Side-chain swaps in a minibinder against a bacterial polyketide cyclase

The target is a bacterial polyketide cyclase.

Target sequence: MWTAQHSLIVKSTPEKVWQVWRDVEHWNSWDASIQWSKMEGPFEVGTKGVVKAQNGPAARFKITECTLKRSFTTSSRLPLATLHFIHTLKPTKAGVELIHTIEMVGPLTFFFARCLGKSLAEGVPKAMRKLKKQIES

Starting binder sequence: SEQLAEYIAALMVAAGLVDEYEERAREAVGDPELFRRKLERMREIARSATPEERAAVAAFKPEARRQIERLIRLVRRLRREQ

Structure prediction before any mutation:
């Protein structure tokens, strides 16, 4: 298993964070690695979507976990591996703690971690800082 | 597409199936230099694999064949639709 994680606090509410997270078609407003993205249905477990990276192909994903105003996960298949993008929020006295976690599992995890791991790990903090700026503005 | 060529190359190299699929994959991808670069990159990554990592992939060789076959068909279809 390979993982990368980043957290920060946003001076906002769970409701505002959730509204931004579920607005899949505007993910490119805070994640510079994304050219465009869309859902093929409602924001709930089982629904598929597509993300087009700036410097890569469009990739299909599925929502595999969704707990209203708490967390959601999108999952994508790689050859003999699975990539999970996990999003969690926790209310705190200082605001809302956001945690973005990337998890890769499967027989070829070591291979794709060496291919993609650095860019994925570097991208999470960058996207989260932009997300914080957008929510707090 | 470049990503599909990369996935085919990764499976072939990691599962020890290069000899079996190289000609078909090269023809399907249709860009010999792109495919050569992808194979070369995948071989570089494979050189760092531990014995445990190699054994784990070897156990999935039949599945790797199925995925290579599926990806070759997909690449051919996408080229016809261009």
């Amino acid at each position: 298993m390979w993982t990368a994680q980043h957290s920060l606090i946003v001076k906002s509410t769970p409701e505002k964070v959730w509204q931004v997270w579920r607005d899949v078609e505007h993910w490119n407003s805070w994640d510079a690695s994304i050219q465009w993205s869309k859902m093929e249905g409602p924001f709930e477990v089982g629904t598929k979507g597509v993300v087009k990276a700036q410097n890569g192909p469009a990739a299909r994903f599925k929502i595999t976990e969704c707990t209203l105003k708490r967390s959601f996960t999108t999952s994508s298949r790689l050859p003999l591996a699975t990539l999970h993008f996990i999003h969690t929020l926790k209310p705190t006295k200082a605001g809302v703690e956001l945690i973005h976690t990337i998890e890769m599992v499967g027989p070829l995890t070591f291979f794709f971690a060496r291919c993609l791991g650095k860019s994925l790990a570097e991208g999470v903090p960058k996207a989260m800082r932009k997300l914080k700026k957008q929510i707090e503005s | 597409s470049e990503q599909l060529a990369e996935y085919i190359a990764a499976l072939m190299v990691a599962a020890g199936l290069v000899d079996e699929y190289e000609e078909r994959a090269r023809e399907a991808v249709g860009d010999p230099e792109l495919f050569r670069r992808k194979l070369e990159r995948m071989r570089e990554i494979a050189r760092s694999a531990t014995p445990e990592e190699r054994a784990a992939v070897a156990a999935f060789k039949p599945e790797a064949r199925r995925q290579i076959e599926r990806l070759i068909r997909l690449v051919r279809r996408l080229r016809r639709e261009q």

All structures and binding changes described here are computational predictions, not laboratory observations.

The first variant makes the swap I45M in the starting binder, which serves as the template until something improves on it. Predicted binding is much weaker. Ile45, in the binder's third helix, rests against the target's Phe111 and Arg114, and methionine keeps these contacts while also reaching Cys115. The contacts alone do not explain the loss, though a flexible chain may fill this spot less snugly than branched isoleucine.

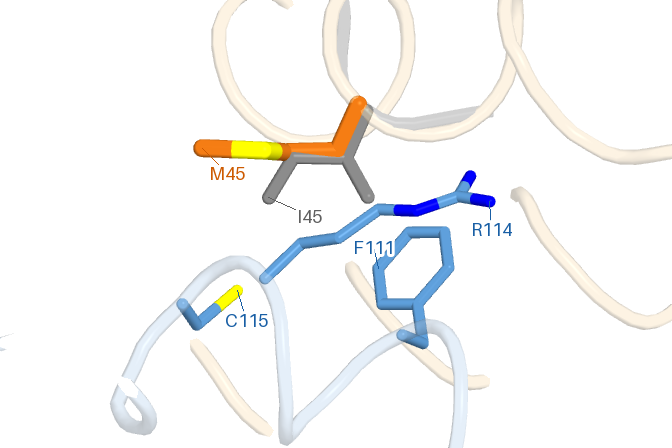
I45M beside the target's Phe111, Arg114 and Cys115, with the old side chain in gray, the new one in orange and target residues in blue. Here and below, any dashes link polar atoms that lie close in one sampled model; the text goes by what most predictions agree on, which may be fewer bonds.

F60G, in the binder's fourth helix, also makes predicted binding much weaker. The Phe60 ring lies against the target's loop residues Leu80 and Pro107, whereas glycine only grazes Leu80, and the binder's Gln67 stops packing against that leucine too. Removing the ring probably uncovers a nonpolar patch, and glycine may also loosen the helix.

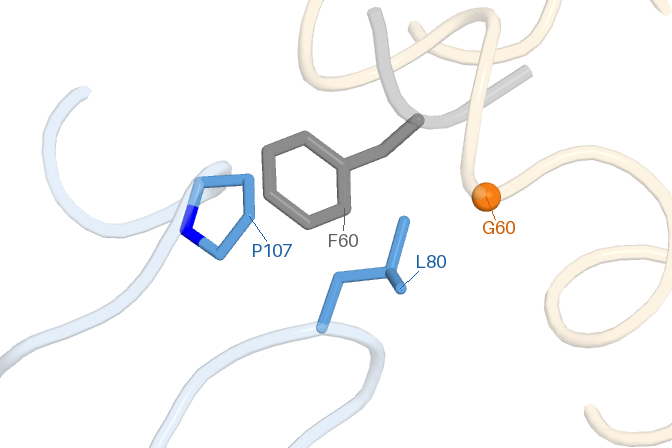
F60G with the target's Leu80 and Pro107.

The next variant pairs V57L with Q67Y, and its predicted binding is far weaker than the template's. Leu57 touches the same target residues as valine did, Leu108 and Phe110. Tyr67 moves to the target's Pro79, giving up both glutamine's contact with the Leu80 side chain and its hydrogen bond to the Leu80 backbone. Either swap could be responsible.

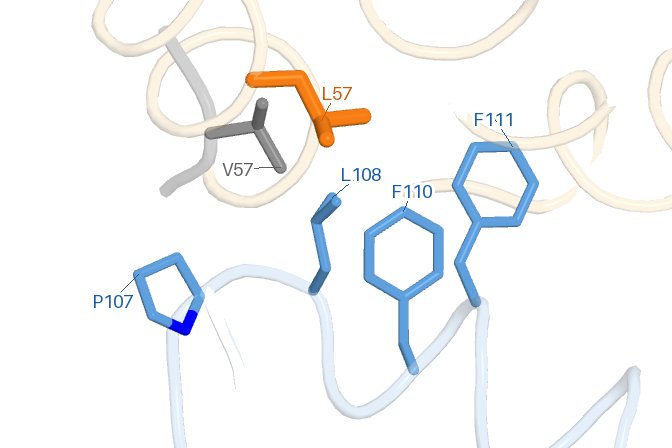
V57L among the target's Pro107, Leu108, Phe110 and Phe111.

With Q67F alone, predicted binding is weaker. Phenylalanine lies against the target's Pro79 and Leu80 but cannot make glutamine's hydrogen bond. A new hydrogen bond from the binder's Arg41 to the backbone of the target's Arg114 does not make up the difference. A bulky ring may simply be a poor fit beside this loop.

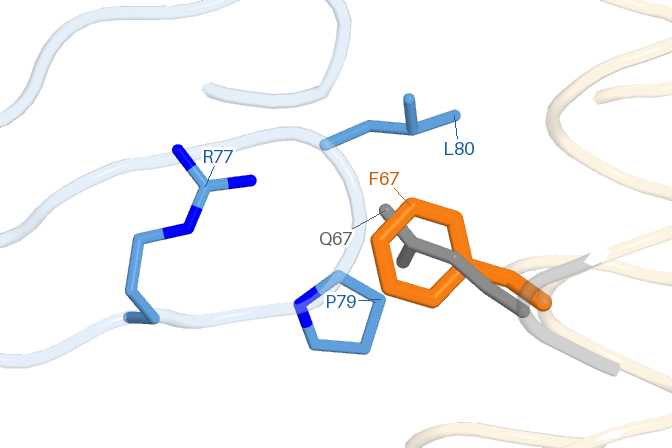
Q67F near the target's Arg77, Pro79 and Leu80.

Swapping Q3E and Y7L together, in the binder's first helix, gives much weaker predicted binding. Residue 3 shifts from the target's Pro57 to Gly56. Tyr7 spans the target's Leu78, Pro79 and Phe112, while the smaller leucine misses Leu78, and the binder's Gln67 no longer nestles against the target's Leu80. Lost aromatic surface is a plausible cause, but the new charge at position 3 could matter as well.

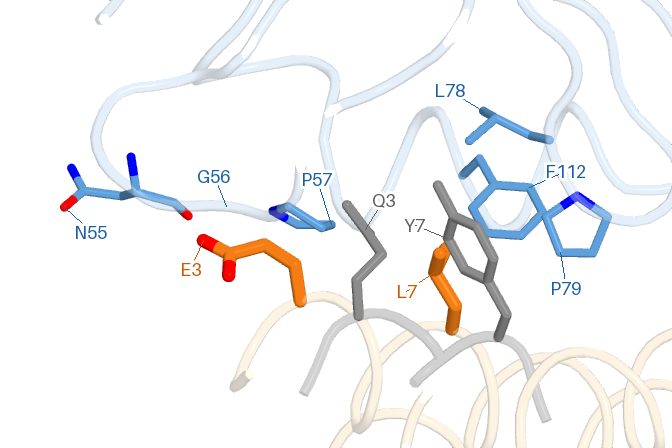
Y7L and Q3E with the target's Asn55, Gly56, Pro57, Leu78, Pro79 and Phe112.

A49V comes together with Q67V, and predicted binding is stronger. In the loop after the binder's third helix, Ala49 touches only the target's Phe110, while valine also reaches Arg114. Val67 gives up glutamine's hold on the target's Leu80 and just brushes Pro79.

Other contacts shift too. The binder's Ser48 gains a backbone hydrogen bond to the target's Arg114, Gln3 bonds to the backbone of the target's Ala58, and Ala10 meets the target's Phe112. The binder's Tyr7, Met42 and Phe60 let go of Phe112, Cys115 and Leu80, respectively. A closer fit around Arg114 may account for the gain, although this variant cannot separate the two swaps. It becomes the template, and both are carried forward.

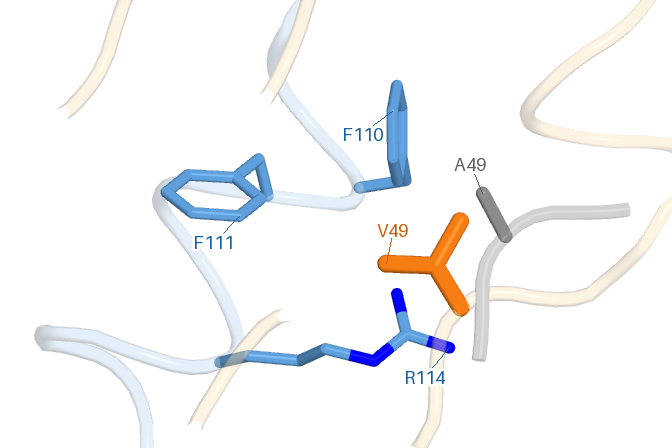
A49V beside the target's Phe110, Phe111 and Arg114.

Under V49F, predicted binding turns much weaker. The ring touches the target's Phe110 and Phe111 but leaves Arg114. The binder's Ser48 loses its backbone hydrogen bond to that arginine, and its Val13 parts from Phe111. Phenylalanine seems too large to let the loop settle as it does with valine.

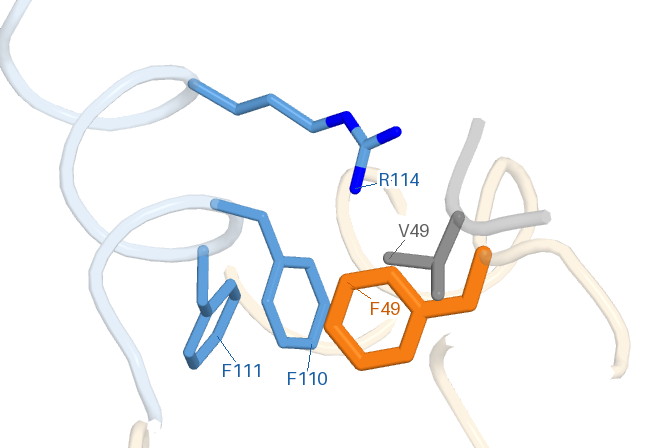
V49F with the target's Phe110, Phe111 and Arg114.

E53Q combined with F60S leaves predicted binding far weaker. In the template, the binder's Glu53 leans on the target's Phe110 and forms a salt bridge with Arg114, while its Phe60 covers the target's Pro107. The variant cannot be placed reliably on the target, so its contacts are unknown. Glutamine lacks the charge for a salt bridge and serine lacks the ring, and either loss could contribute.

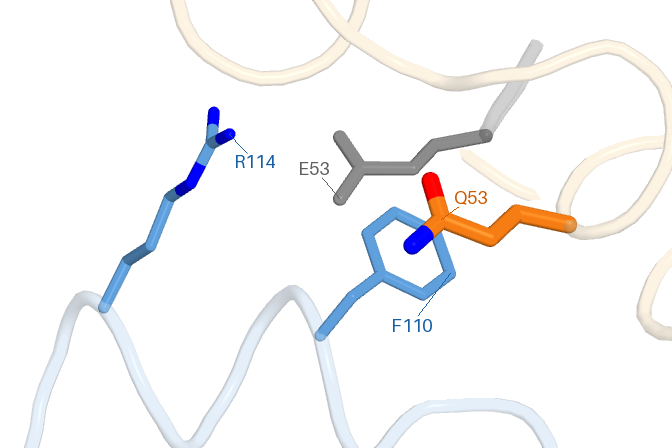
E53Q near the target's Phe110 and Arg114.

After E63N, in the fourth helix, predicted binding is essentially unchanged. Asparagine touches the target's Leu80 as glutamate did, which suggests that this contact needs no negative charge. The hydrogen bond from the binder's Gln3 to the target's Ala58 disappears at little apparent cost. The template keeps Glu63.

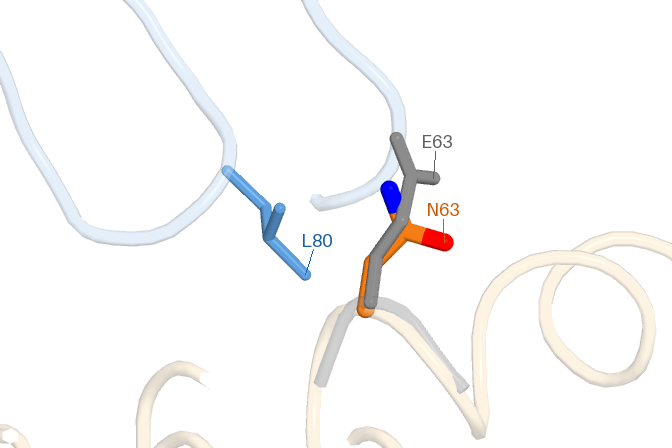
E63N next to the target's Leu80.

V49A restores the original alanine while leaving Val67 in place, and predicted binding is much weaker than the template's. Alanine still meets the target's Phe110 but falls short of Arg114. Elsewhere, the binder's Met42 regains the target's Cys115, and its Gln3 loses the bond to Ala58. This variant isolates position 49 and shows that the template depends on its valine. With both a smaller and a larger residue faring badly, the site appears to select for size.

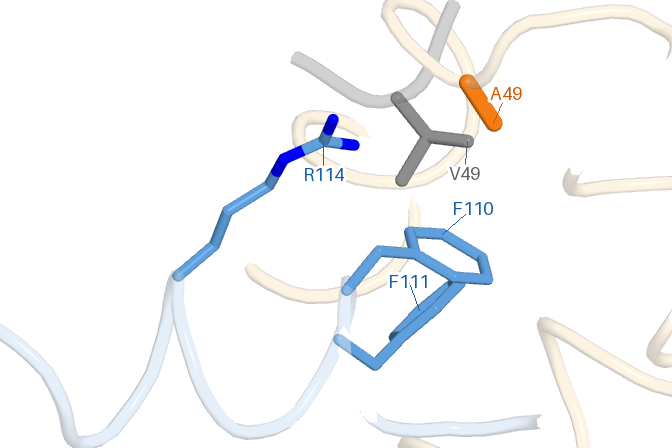
V49A with the target's Phe110, Phe111 and Arg114.

Predicted binding stays about the same with A10S. In the binder's first helix, Ala10 sits against the target's Phe111 and Phe112, and serine retains only Phe112. A small polar side chain seems tolerable here but offers no advantage, so alanine stays.

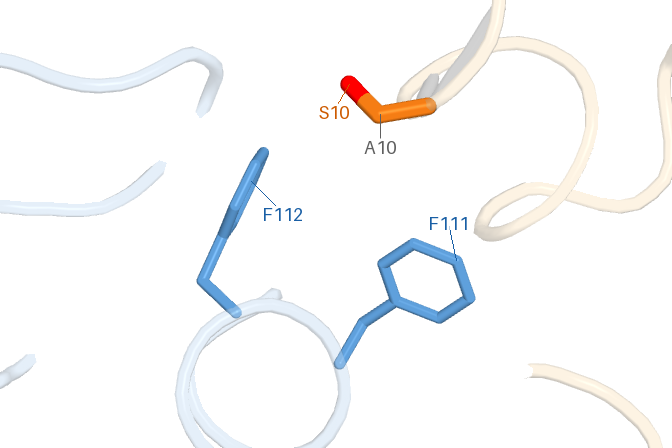
A10S beside the target's Phe111 and Phe112.

The neighboring swaps R41H and M42F, in the third helix, make little difference to predicted binding. Neither arginine nor histidine at position 41 holds a lasting contact with the target in this background. Phe42 keeps methionine's contact with the target's Phe111 and adds Cys115. There appears to be room for a ring, but the extra contact brings no evident benefit, and neither swap is kept.

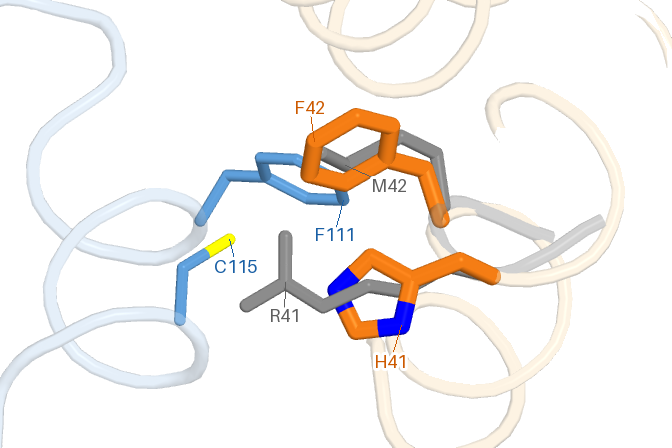
M42F and R41H with the target's Phe111 and Cys115.

The swap A64I, in the fourth helix, makes predicted binding stronger. Alanine hardly reaches the target's Leu80, whereas isoleucine fits against both Leu80 and Leu108. It probably fills a gap between these leucines with matching nonpolar surface.

The binder's Val67 now meets Leu80 as well, its Met42 touches the target's Cys115, and its Arg41 hydrogen-bonds to the Cys115 backbone. In exchange, the binder's Leu11 leaves Leu80, Ala14 leaves Leu108, and Gln3 loses its bond to Ala58. This variant is the new template, carrying Val49, Ile64 and Val67.

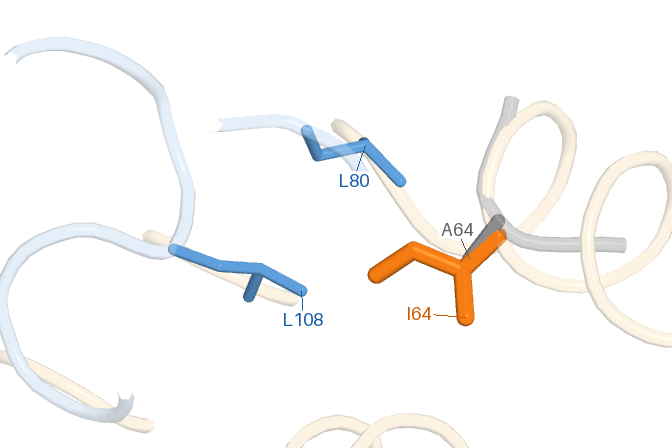
A64I with the target's Leu80 and Leu108.

When M42G is joined with I64F, predicted binding is far weaker. No dependable bound arrangement emerges, so only the old contacts can guide an explanation. Glycine removes the side chain that lies against the target's Phe111 and Cys115, and phenylalanine may crowd the space by the target's Leu80 and Leu108. Their separate effects are unknown.

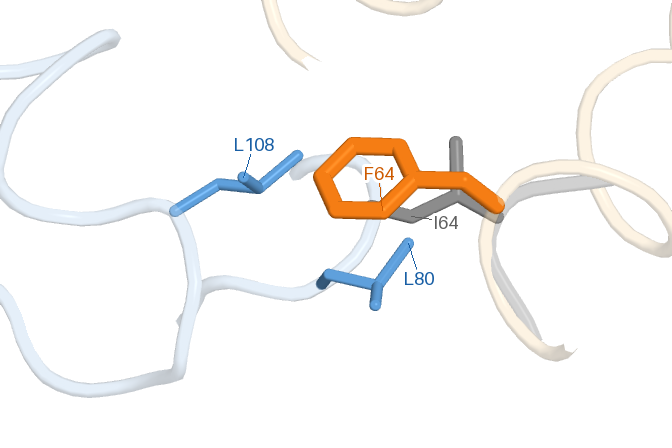
I64F with the target's Leu80 and Leu108, the variant laid onto the template's pose.

I45R yields much weaker predicted binding. In the template, Ile45 is set against the target's Phe111, Arg114 and Cys115. With arginine, the binder docks differently and residue 45 ends up by the target's Pro107. A long, positively charged side chain is likely unwelcome in a largely nonpolar site bordered by another arginine.

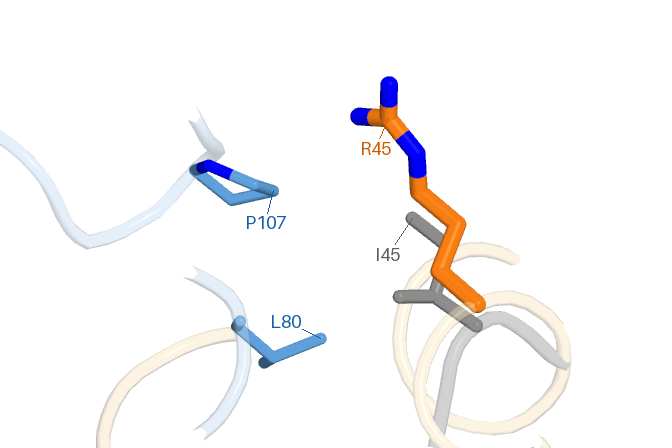
I45R with the target's Leu80 and Pro107, the old binder laid onto the new pose.

For the pair A14I and I45V, predicted binding is weaker. Ile14 adds the target's Phe110 to alanine's contact with Phe111, and Val45 keeps all of isoleucine's partners. The binder's Ala46 gains Phe111 and its Phe60 gains Leu80, but its Val13 loses Phe111. Around the target's Arg114, both the Val49 contact and the Ser48 backbone hydrogen bond vanish. That loosening may explain the result, though it cannot be assigned to one swap.

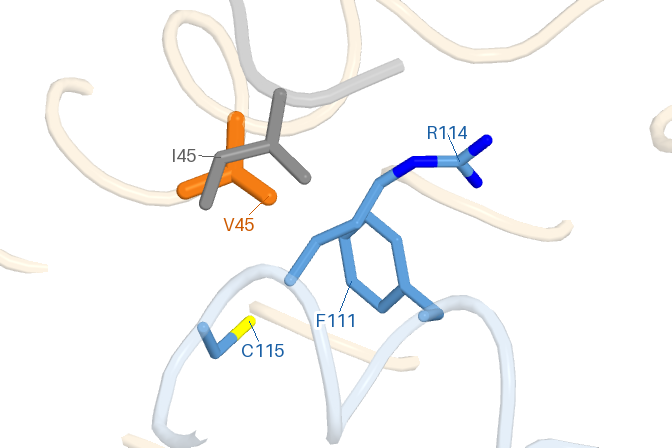
I45V beside the target's Phe111, Arg114 and Cys115.

A variant with both A10R and E53R has far weaker predicted binding. Its position on the target is too uncertain to read contacts from. Arginine at position 10 puts bulk and charge where alanine sits against the target's Phe111 and Phe112. At position 53, it replaces the salt-bridge partner of the target's Arg114 with a like charge. Both are plausible liabilities.

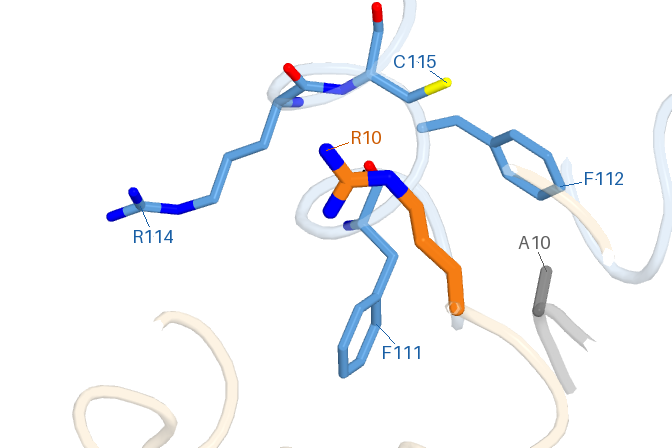
A10R near the target's Phe111, Phe112, Arg114 and Cys115.

The best design overall carries A49V, A64I and Q67V. Its predicted binding is much stronger than the starting binder's, and its interface is modelled with confidence.

Final binder sequence: SEQLAEYIAALMVAAGLVDEYEERAREAVGDPELFRRKLERMREIARSVTPEERAAVAAFKPEIRRVIERLIRLVRRLRREQ

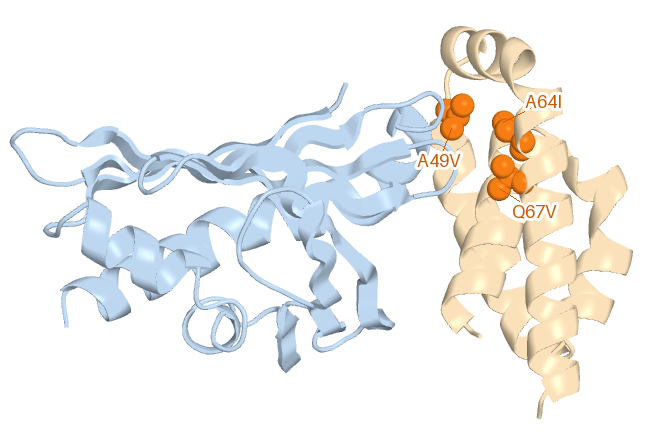
The final complex, with the target in pale blue, the binder in pale orange and side chains that differ from the start as orange spheres.

Against this target, the predictions favor nonpolar side chains of the right size over the helical stretch holding Phe110, Phe111 and Cys115, and over the loop residues Leu80, Pro107 and Leu108. The clearest preferences in the binder are isoleucine at 45, valine at 49, phenylalanine at 60 and isoleucine at 64. Tyr7 beside the target's Leu78 and Pro79, a small residue at 10 and a substantial nonpolar one at 42 also look worth keeping, though that evidence comes largely from paired swaps.

The main polar anchor appears to be the target's Arg114, held by a salt bridge from the binder's Glu53 and hydrogen bonds from Ser48, with Val49 alongside. Both variants that replace Glu53 fare badly, although each includes another swap. Binder position 63 accepts a neutral polar residue, and the best design manages without a hydrogen bond from position 67.

The predictions argue against methionine or arginine at binder position 45, alanine or phenylalanine at 49, removal of the ring at 60, and aromatic bulk at 67. Touching more target residues is not enough by itself, and the favored side chains are those that seem to fill a gap while preserving the fit around the target's Arg114.